The target is an XRE family transcriptional regulator from Pedobacter, possibly a single domain of it.

Target sequence: MKYKEMKLTFGQKFVLLRQIADRTEAETALLLKKRLDSYLKHEADFLYPTEALLRRTASLYGLSYQELLEFGEFD

Starting nanobody: QVQLVESGGGLAQAGGSLRLSCAASGRTSSIKLMAWFRQPPGKEREFVAAGYVRGDLAYYADSVKGRFTISRDNAKNTVYLQMNSLKPEDTAVYYCAASEGILGLSEGDYKYWGQGTQVTVSS

Modelled complex:
């Protein structure tokens, strides 16, 4: 298993959380109430997520908003 | 219920290497994160490393970065800790832990624990 640097973009957070949850991109977009094409832009860091999307994402993965912001950050 | 069994502990010289294994059994499909903690003599148990079952993200304590590597064989439900460039300070009982959650920064995030395996590093 190859390890990455600890700082993650929002797109990287979306991808990793989806992979950890063992879901497809389409399943995740549906659960977040996003069109698939818009969701894929978030995964690719083409779109900056709104606070509302981040809070919905945190809720989807059982995280608080702060825990989502800190995901992948280890100190 | 999930059972975790550590193995691979023992004696090493400073600068040497050891590989620990942790075999998971039982209802393992809910496990998202597996980790290693250690308890040095006379000290509290401390985080060493954690890795997600899916994906390539792993975390390391600063004291072991660059020396220890966590890895996983999903077919065997086994996580490994490769310990290189061992120091006497690495002497501890090493514990495997597993979580059904996504967070794993502290001891309280882990529901399942092994019984531990002793690692002793001499000068």
């Amino acid at each position: 298993m190859k390890y990455k640097e600890m700082k993650l973009t929002f797109g990287q957070k979306f991808v990793l959380l989806r992979q950890i949850a063992d879901r497809t991109e389409a399943e995740t977009a549906l659960l977040l109430k996003k069109r698939l094409d818009s969701y894929l832009k978030h995964e690719a860091d083409f779109l900056y997520p709104t606070e509302a999307l981040l809070r919905r994402t945190a809720s989807l993965y059982g995280l608080s908003y702060q825990e989502l912001l800190e995901f992948g950050e280890f100190d | 219920q999930v059972q975790l069994v550590e193995s691979g502990g023992g004696l090493a010289q400073a600068g040497g290497s050891l590989r620990l294994s942790c075999a998971a059994s039982g209802r393992t499909s809910s496990i998202k994160l597996m980790a290693w903690f250690r308890q040095p003599p006379g000290k509290e148990r401390e985080f060493v490393a954690a890795g997600y079952v899916r994906g390539d993200l792993a975390y390391y304590a600063d004291s072991v970065k660059g020396r220890f590597t966590i890895s996983r064989d999903n077919a065997k439900n086994t996580v490994y800790l490769q310990m290189n460039s061992l120091k006497p300070e690495d002497t501890a009982v090493y514990y495997c832990a597993a979580s059904e959650g996504i967070l794993g920064l502290s001891e309280g995030d882990y529901k399942y624990w092994g019984q531990g395996t002793q690692v002793t590093v001499s000068s």

The site combines helical residues, including L16, I20, Y61 and E67, with loop residues such as D22, L63, F71 and F74. The nanobody meets it mainly through CDR2 and CDR3. Numbering is sequential along each chain, not by an antibody scheme. All structures and binding outcomes here are computer predictions, not measurements.

## Design 1: positions 55, 57 and 102

The nanobody changes G to H at position 55, L to T at 57 and I to V at 102, and is expected to be a weaker binder than the start. Originally, G55 grazes target M1 and Q19, L57 packs against target L16 and F71, and I102 meets target L17, Y61, L63 and F71. The variant has no reliable pose. Shortening two hydrophobic side chains may cost packing, but the mutations cannot be judged separately.

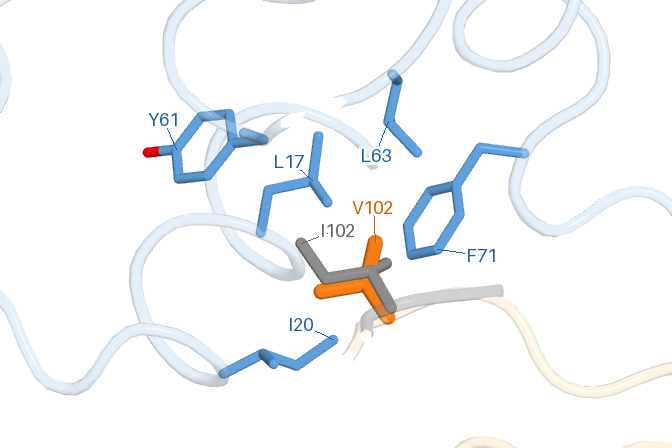
I to V at position 102 is shown near target L17, Y61, L63 and F71, with the old side chain gray, the new one orange and the target blue. Here and below, any dashes link polar atoms that lie close in one sampled model; only those that persist from model to model count as bonds in the text.

## Design 2: positions 56, 57, 102 and 103

Changing D to E at position 56, L to F at 57, I to M at 102 and L to T at 103 gives an expected weaker binder than the start. D56 originally forms a salt bridge with target K4, while L103 rests on target L63 and E67. No dependable pose emerges. Charge is preserved, so altered side-chain length and shape are plausible causes.

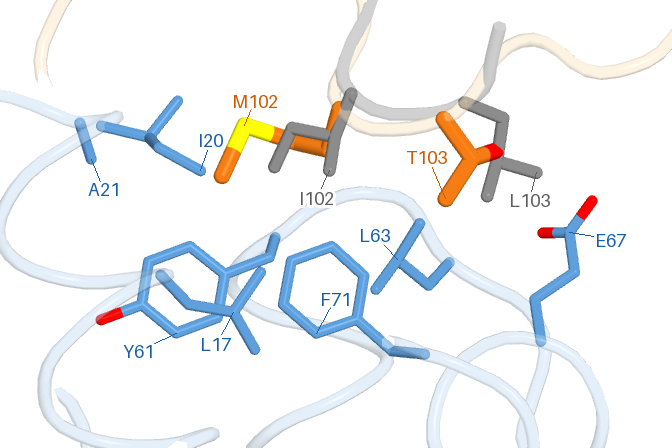
I to M at position 102 and L to T at 103 appear near target L17, Y61, L63, E67 and F71.

## Design 3: position 103

With L to Y at position 103 alone, the nanobody is expected to be a weaker binder. Its placement becomes uncertain, suggesting that a rigid ring with a hydroxyl fits poorly where leucine meets target L63 and E67. The start remains the best design so far.

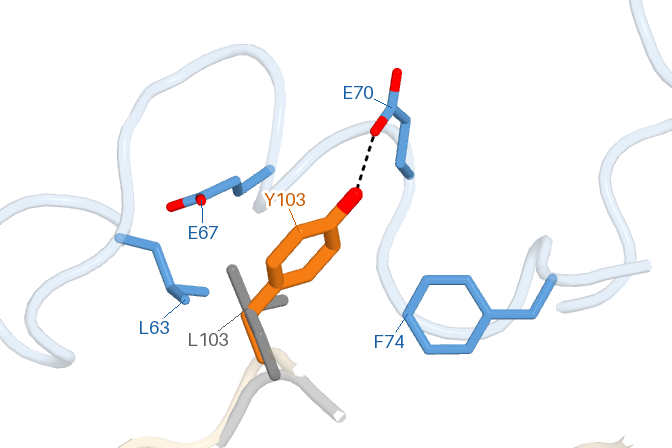
L to Y at position 103 is drawn with target L63, E67, E70 and F74.

## Design 4: position 55

The mutation G to V at position 55, in CDR2, is expected to make a far stronger binder. Glycine only brushes target M1 and Q19, whereas valine packs against L16, Q19 and I20. It probably fills vacant space on this helix and buries nonpolar surface, outweighing the loss of packing between nanobody Y59 and target G72. This becomes the best design so far.

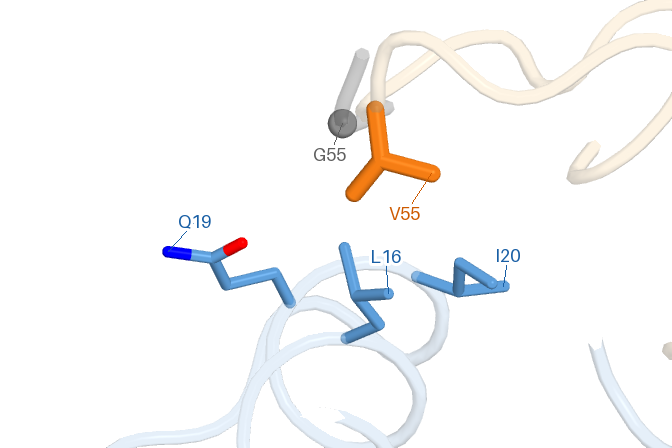
G to V at position 55 is shown beside target L16, Q19 and I20.

## Design 5: position 55 again

A far weaker binder is expected from V to L at position 55. Valine's packing on target L16, Q19 and I20 gives way to an unresolved pose. Both residues are hydrophobic, so the likely issue is shape: leucine reaches farther and branches later. V55 stays.

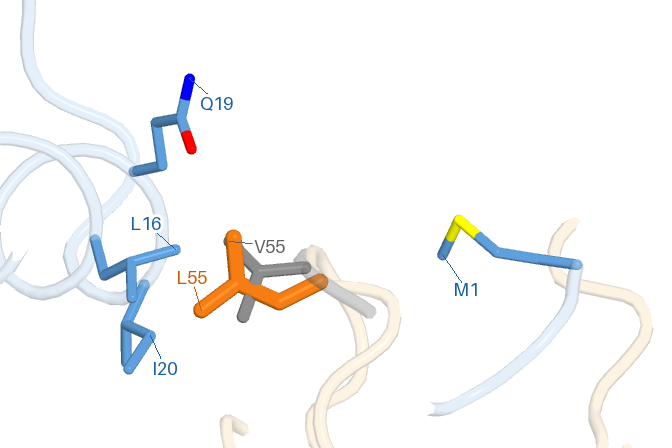
V to L at position 55 appears with target M1, L16, Q19 and I20.

## Design 6: positions 52, 54 and 56

Together, Y to V at position 52, R to E at 54 and D to Y at 56 are expected to yield a far weaker binder. In the best design so far, Y52 lies against target I20 and F71, and D56 has no stable contact. R54 hydrogen-bonds to the target's I20 backbone and forms a salt bridge with D22. The variant cannot be placed reliably. Glutamate could repel D22, and valine lacks tyrosine's broad face, so either may contribute.

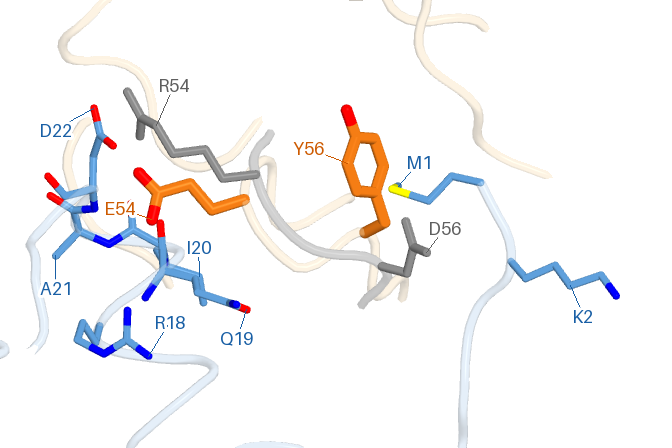
R to E at position 54 and D to Y at 56 are overlaid on the earlier pose, near target M1, K2, Q19, I20 and D22.

## Design 7: positions 52, 58, 59 and 103

This design has Y to A at position 52, A to G at 58, Y to H at 59 and L to K at 103, and is expected to be a far weaker binder. It has no trustworthy pose. The mutations remove the Y52 ring from target I20 and F71, shrink the ring against target F74, and put a charge beside target L63. Lost hydrophobic packing is a reasonable explanation, and V55 remains the only mutation kept.

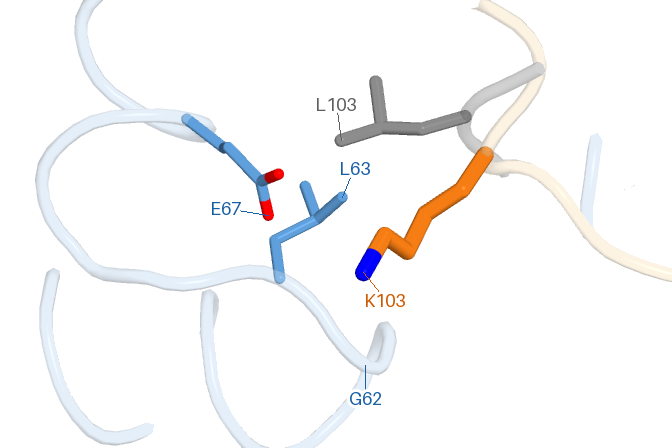
L to K at position 103 is drawn near target G62, L63 and E67.

## Design 8: position 110

The expected result of Y to F at position 110 is a weaker binder. Neither residue holds a contact with the target, yet nanobody I102 loses its packing on target L63 and F71. The tyrosine hydroxyl may help organize CDR3, although the contacts do not show how. Y110 is retained.

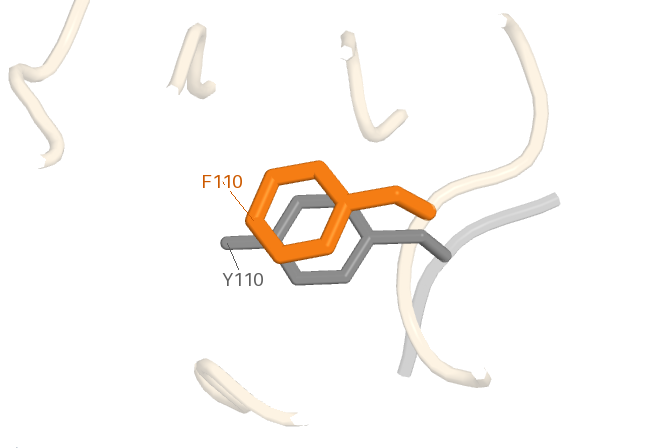
Y to F at position 110 is shown, with no target residue close enough to draw.

## Design 9: positions 30, 58 and 59

Combining S to G at position 30, A to P at 58 and Y to F at 59 is expected to give a stronger binder. F59 packs on target F74 as tyrosine did, P58 loses alanine's faint touch on it, and position 30 remains without a steady contact. The contacts do not explain the gain, though proline might stiffen CDR2. All three mutations enter the best design so far.

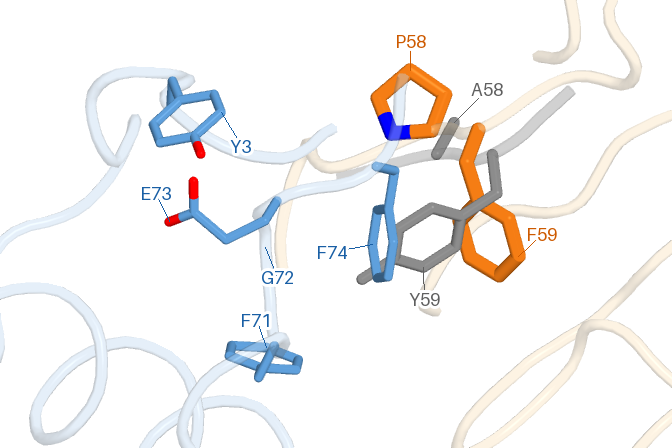
Y to F at position 59 and A to P at 58 appear with target Y3, F71, G72, E73 and F74.

## Design 10: position 110 again

On this updated background, Y to F at position 110 is expected to produce a far weaker binder. The residue still has no lasting target contact, and nanobody I102 again loses target L63. The repetition supports an indirect role for Y110 in positioning the loop.

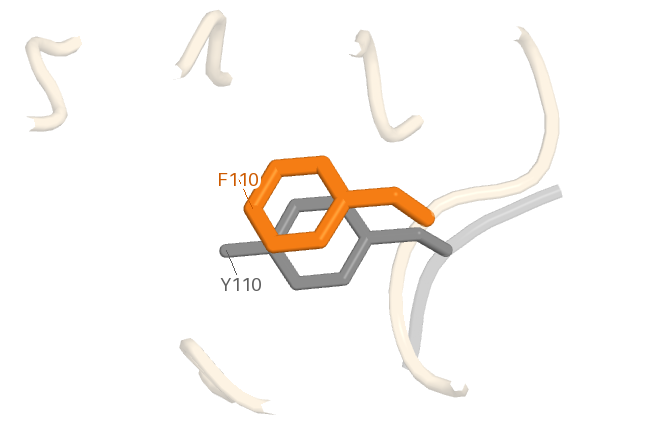
Y to F at position 110 is drawn without any nearby target residue.

## Design 11: position 103 again

After L to F at position 103, the nanobody is expected to be a weaker binder. Phenylalanine keeps the contact with target E67 but loses L63. Since tyrosine also fares poorly, the ring's shape is a likelier problem than a hydroxyl. L103 stays.

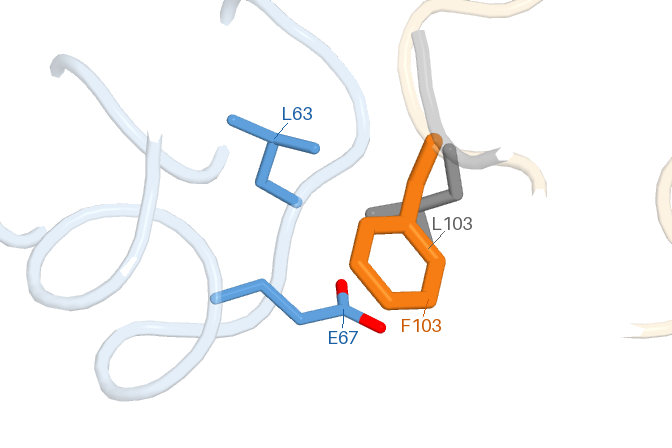
L to F at position 103 is shown with target L63 and E67.

## Design 12: positions 31, 59 and 107

With I to T at position 31, F to Y at 59 and E to P at 107, the design is expected to bind about as well as the best design so far. Position 59 loses its steady packing on target F74, apparently at little net cost, while the other two engage the target neither before nor after. The mutations are not kept.

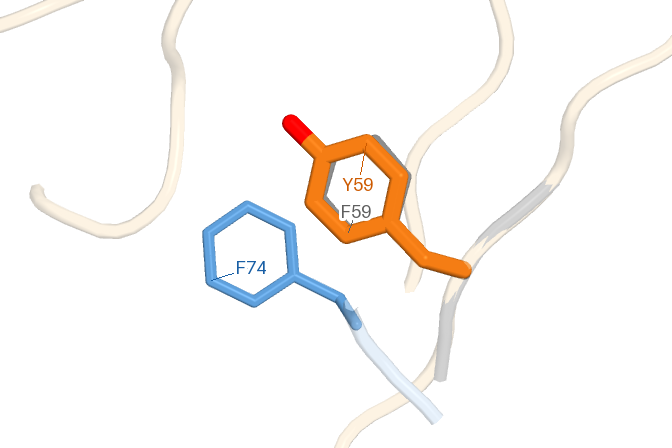
F to Y at position 59 appears beside target F74.

## Design 13: positions 59, 101, 105 and 107

The set of F to Y at position 59, G to R at 101, L to Y at 105 and E to P at 107 is expected to make a stronger binder. Y59 packs on target F74, and Y105 newly grazes it. Nanobody L103 also reaches F74 and K32 gains target A21, while I102 loses target L17. R101 and P107 make no steady contact, so CDR3 may be settling differently. The comparison with design 12 hints at positions 101 and 105 without isolating either. All four mutations join the best design so far.

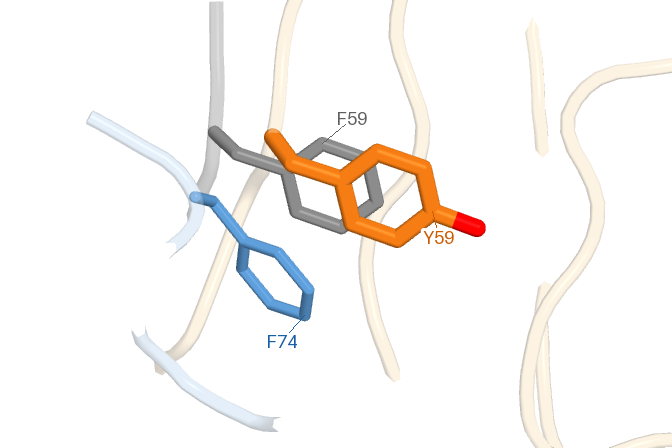
F to Y at position 59 is drawn with target F74.

## Design 14: positions 32, 52, 57 and 103

A far weaker binder is expected when K to T at position 32, Y to L at 52, L to Y at 57 and L to M at 103 are combined. Beforehand, K32 and Y52 both meet target I20, while L57 and L103 both meet target F74. No clear pose remains, perhaps because both patches are reshaped at once.

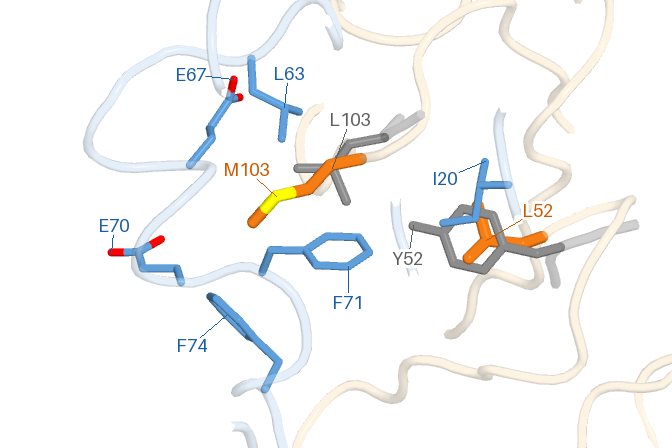
L to M at position 103 and Y to L at 52 are shown near target I20, L63, E67, F71 and F74.

## Design 15: positions 52, 57, 59 and 102

Mutating Y to T at position 52, L to A at 57, Y to F at 59 and I to V at 102 is expected to leave a far weaker binder. The pose is uncertain. F59 was tolerated earlier, so suspicion falls on the other, shortened side chains, which may leave gaps over target I20 and F71.

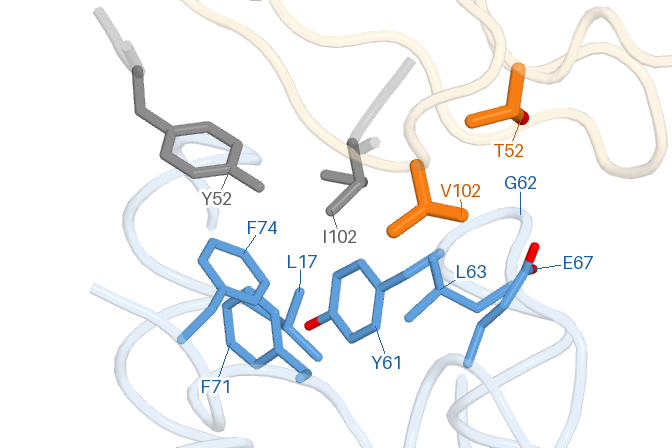
I to V at position 102 and Y to T at 52 appear with target L17, Y61, L63, F71 and F74.

## Design 16: positions 52, 59, 103 and 105

Here Y to R at position 52, Y to L at 59, L to N at 103 and Y to F at 105 are expected to give a far weaker binder. The complex cannot be modelled with confidence. Charged and polar groups replace packing residues at target I20 and L63, and F74 loses the ring at nanobody position 59, any of which could contribute.

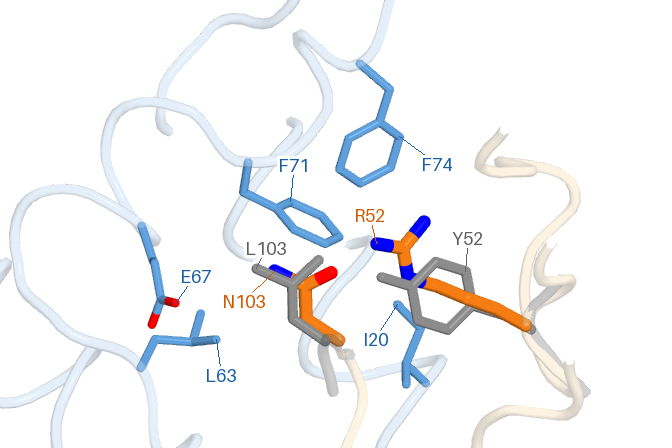
L to N at position 103 and Y to R at 52 are laid onto the earlier pose, near target I20, L63, E67, F71 and F74.

## What the target wants

Design 13 is the best overall, with a confidently modelled interface, and is expected to be a far stronger binder than the start. It carries G30, V55, P58, R101, Y105 and P107, with tyrosine restored at 59.

Final nanobody: QVQLVESGGGLAQAGGSLRLSCAASGRTSGIKLMAWFRQPPGKEREFVAAGYVRVDLPYYADSVKGRFTISRDNAKNTVYLQMNSLKPEDTAVYYCAASERILGYSPGDYKYWGQGTQVTVSS

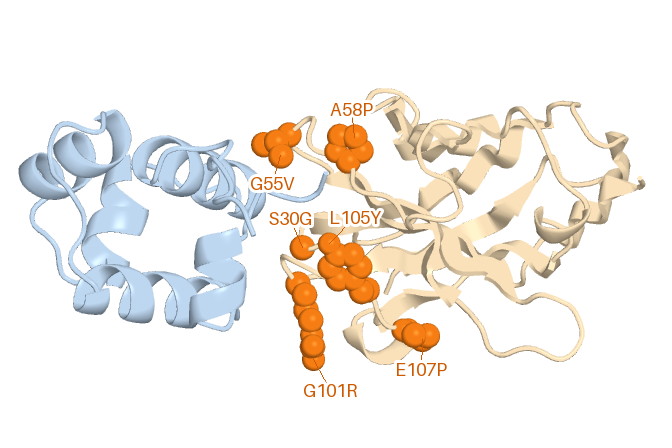
The final complex shows the target in pale blue, the nanobody in pale orange and the side chains that differ from the start as orange spheres.

The predictions favor closely fitted hydrophobic side chains. The clearest preferences are compact valine at nanobody position 55, against target L16 and I20, and leucine at 103, against target L63, E67 and F74. Nanobody K32 and Y52 also cover I20, L57 meets F71 and F74, and I102 spans I20, Y61, L63 and F71, while positive R54 pairs with target D22. These five are changed only in combinations, so their individual importance is less certain. Position 59 accepts either tyrosine or phenylalanine beside F74.

The predictions argue against leucine at 55, aromatic rings at 103 and replacing several packing residues together. They also favor keeping the hydroxyl of Y110, which appears to support the interface from outside it.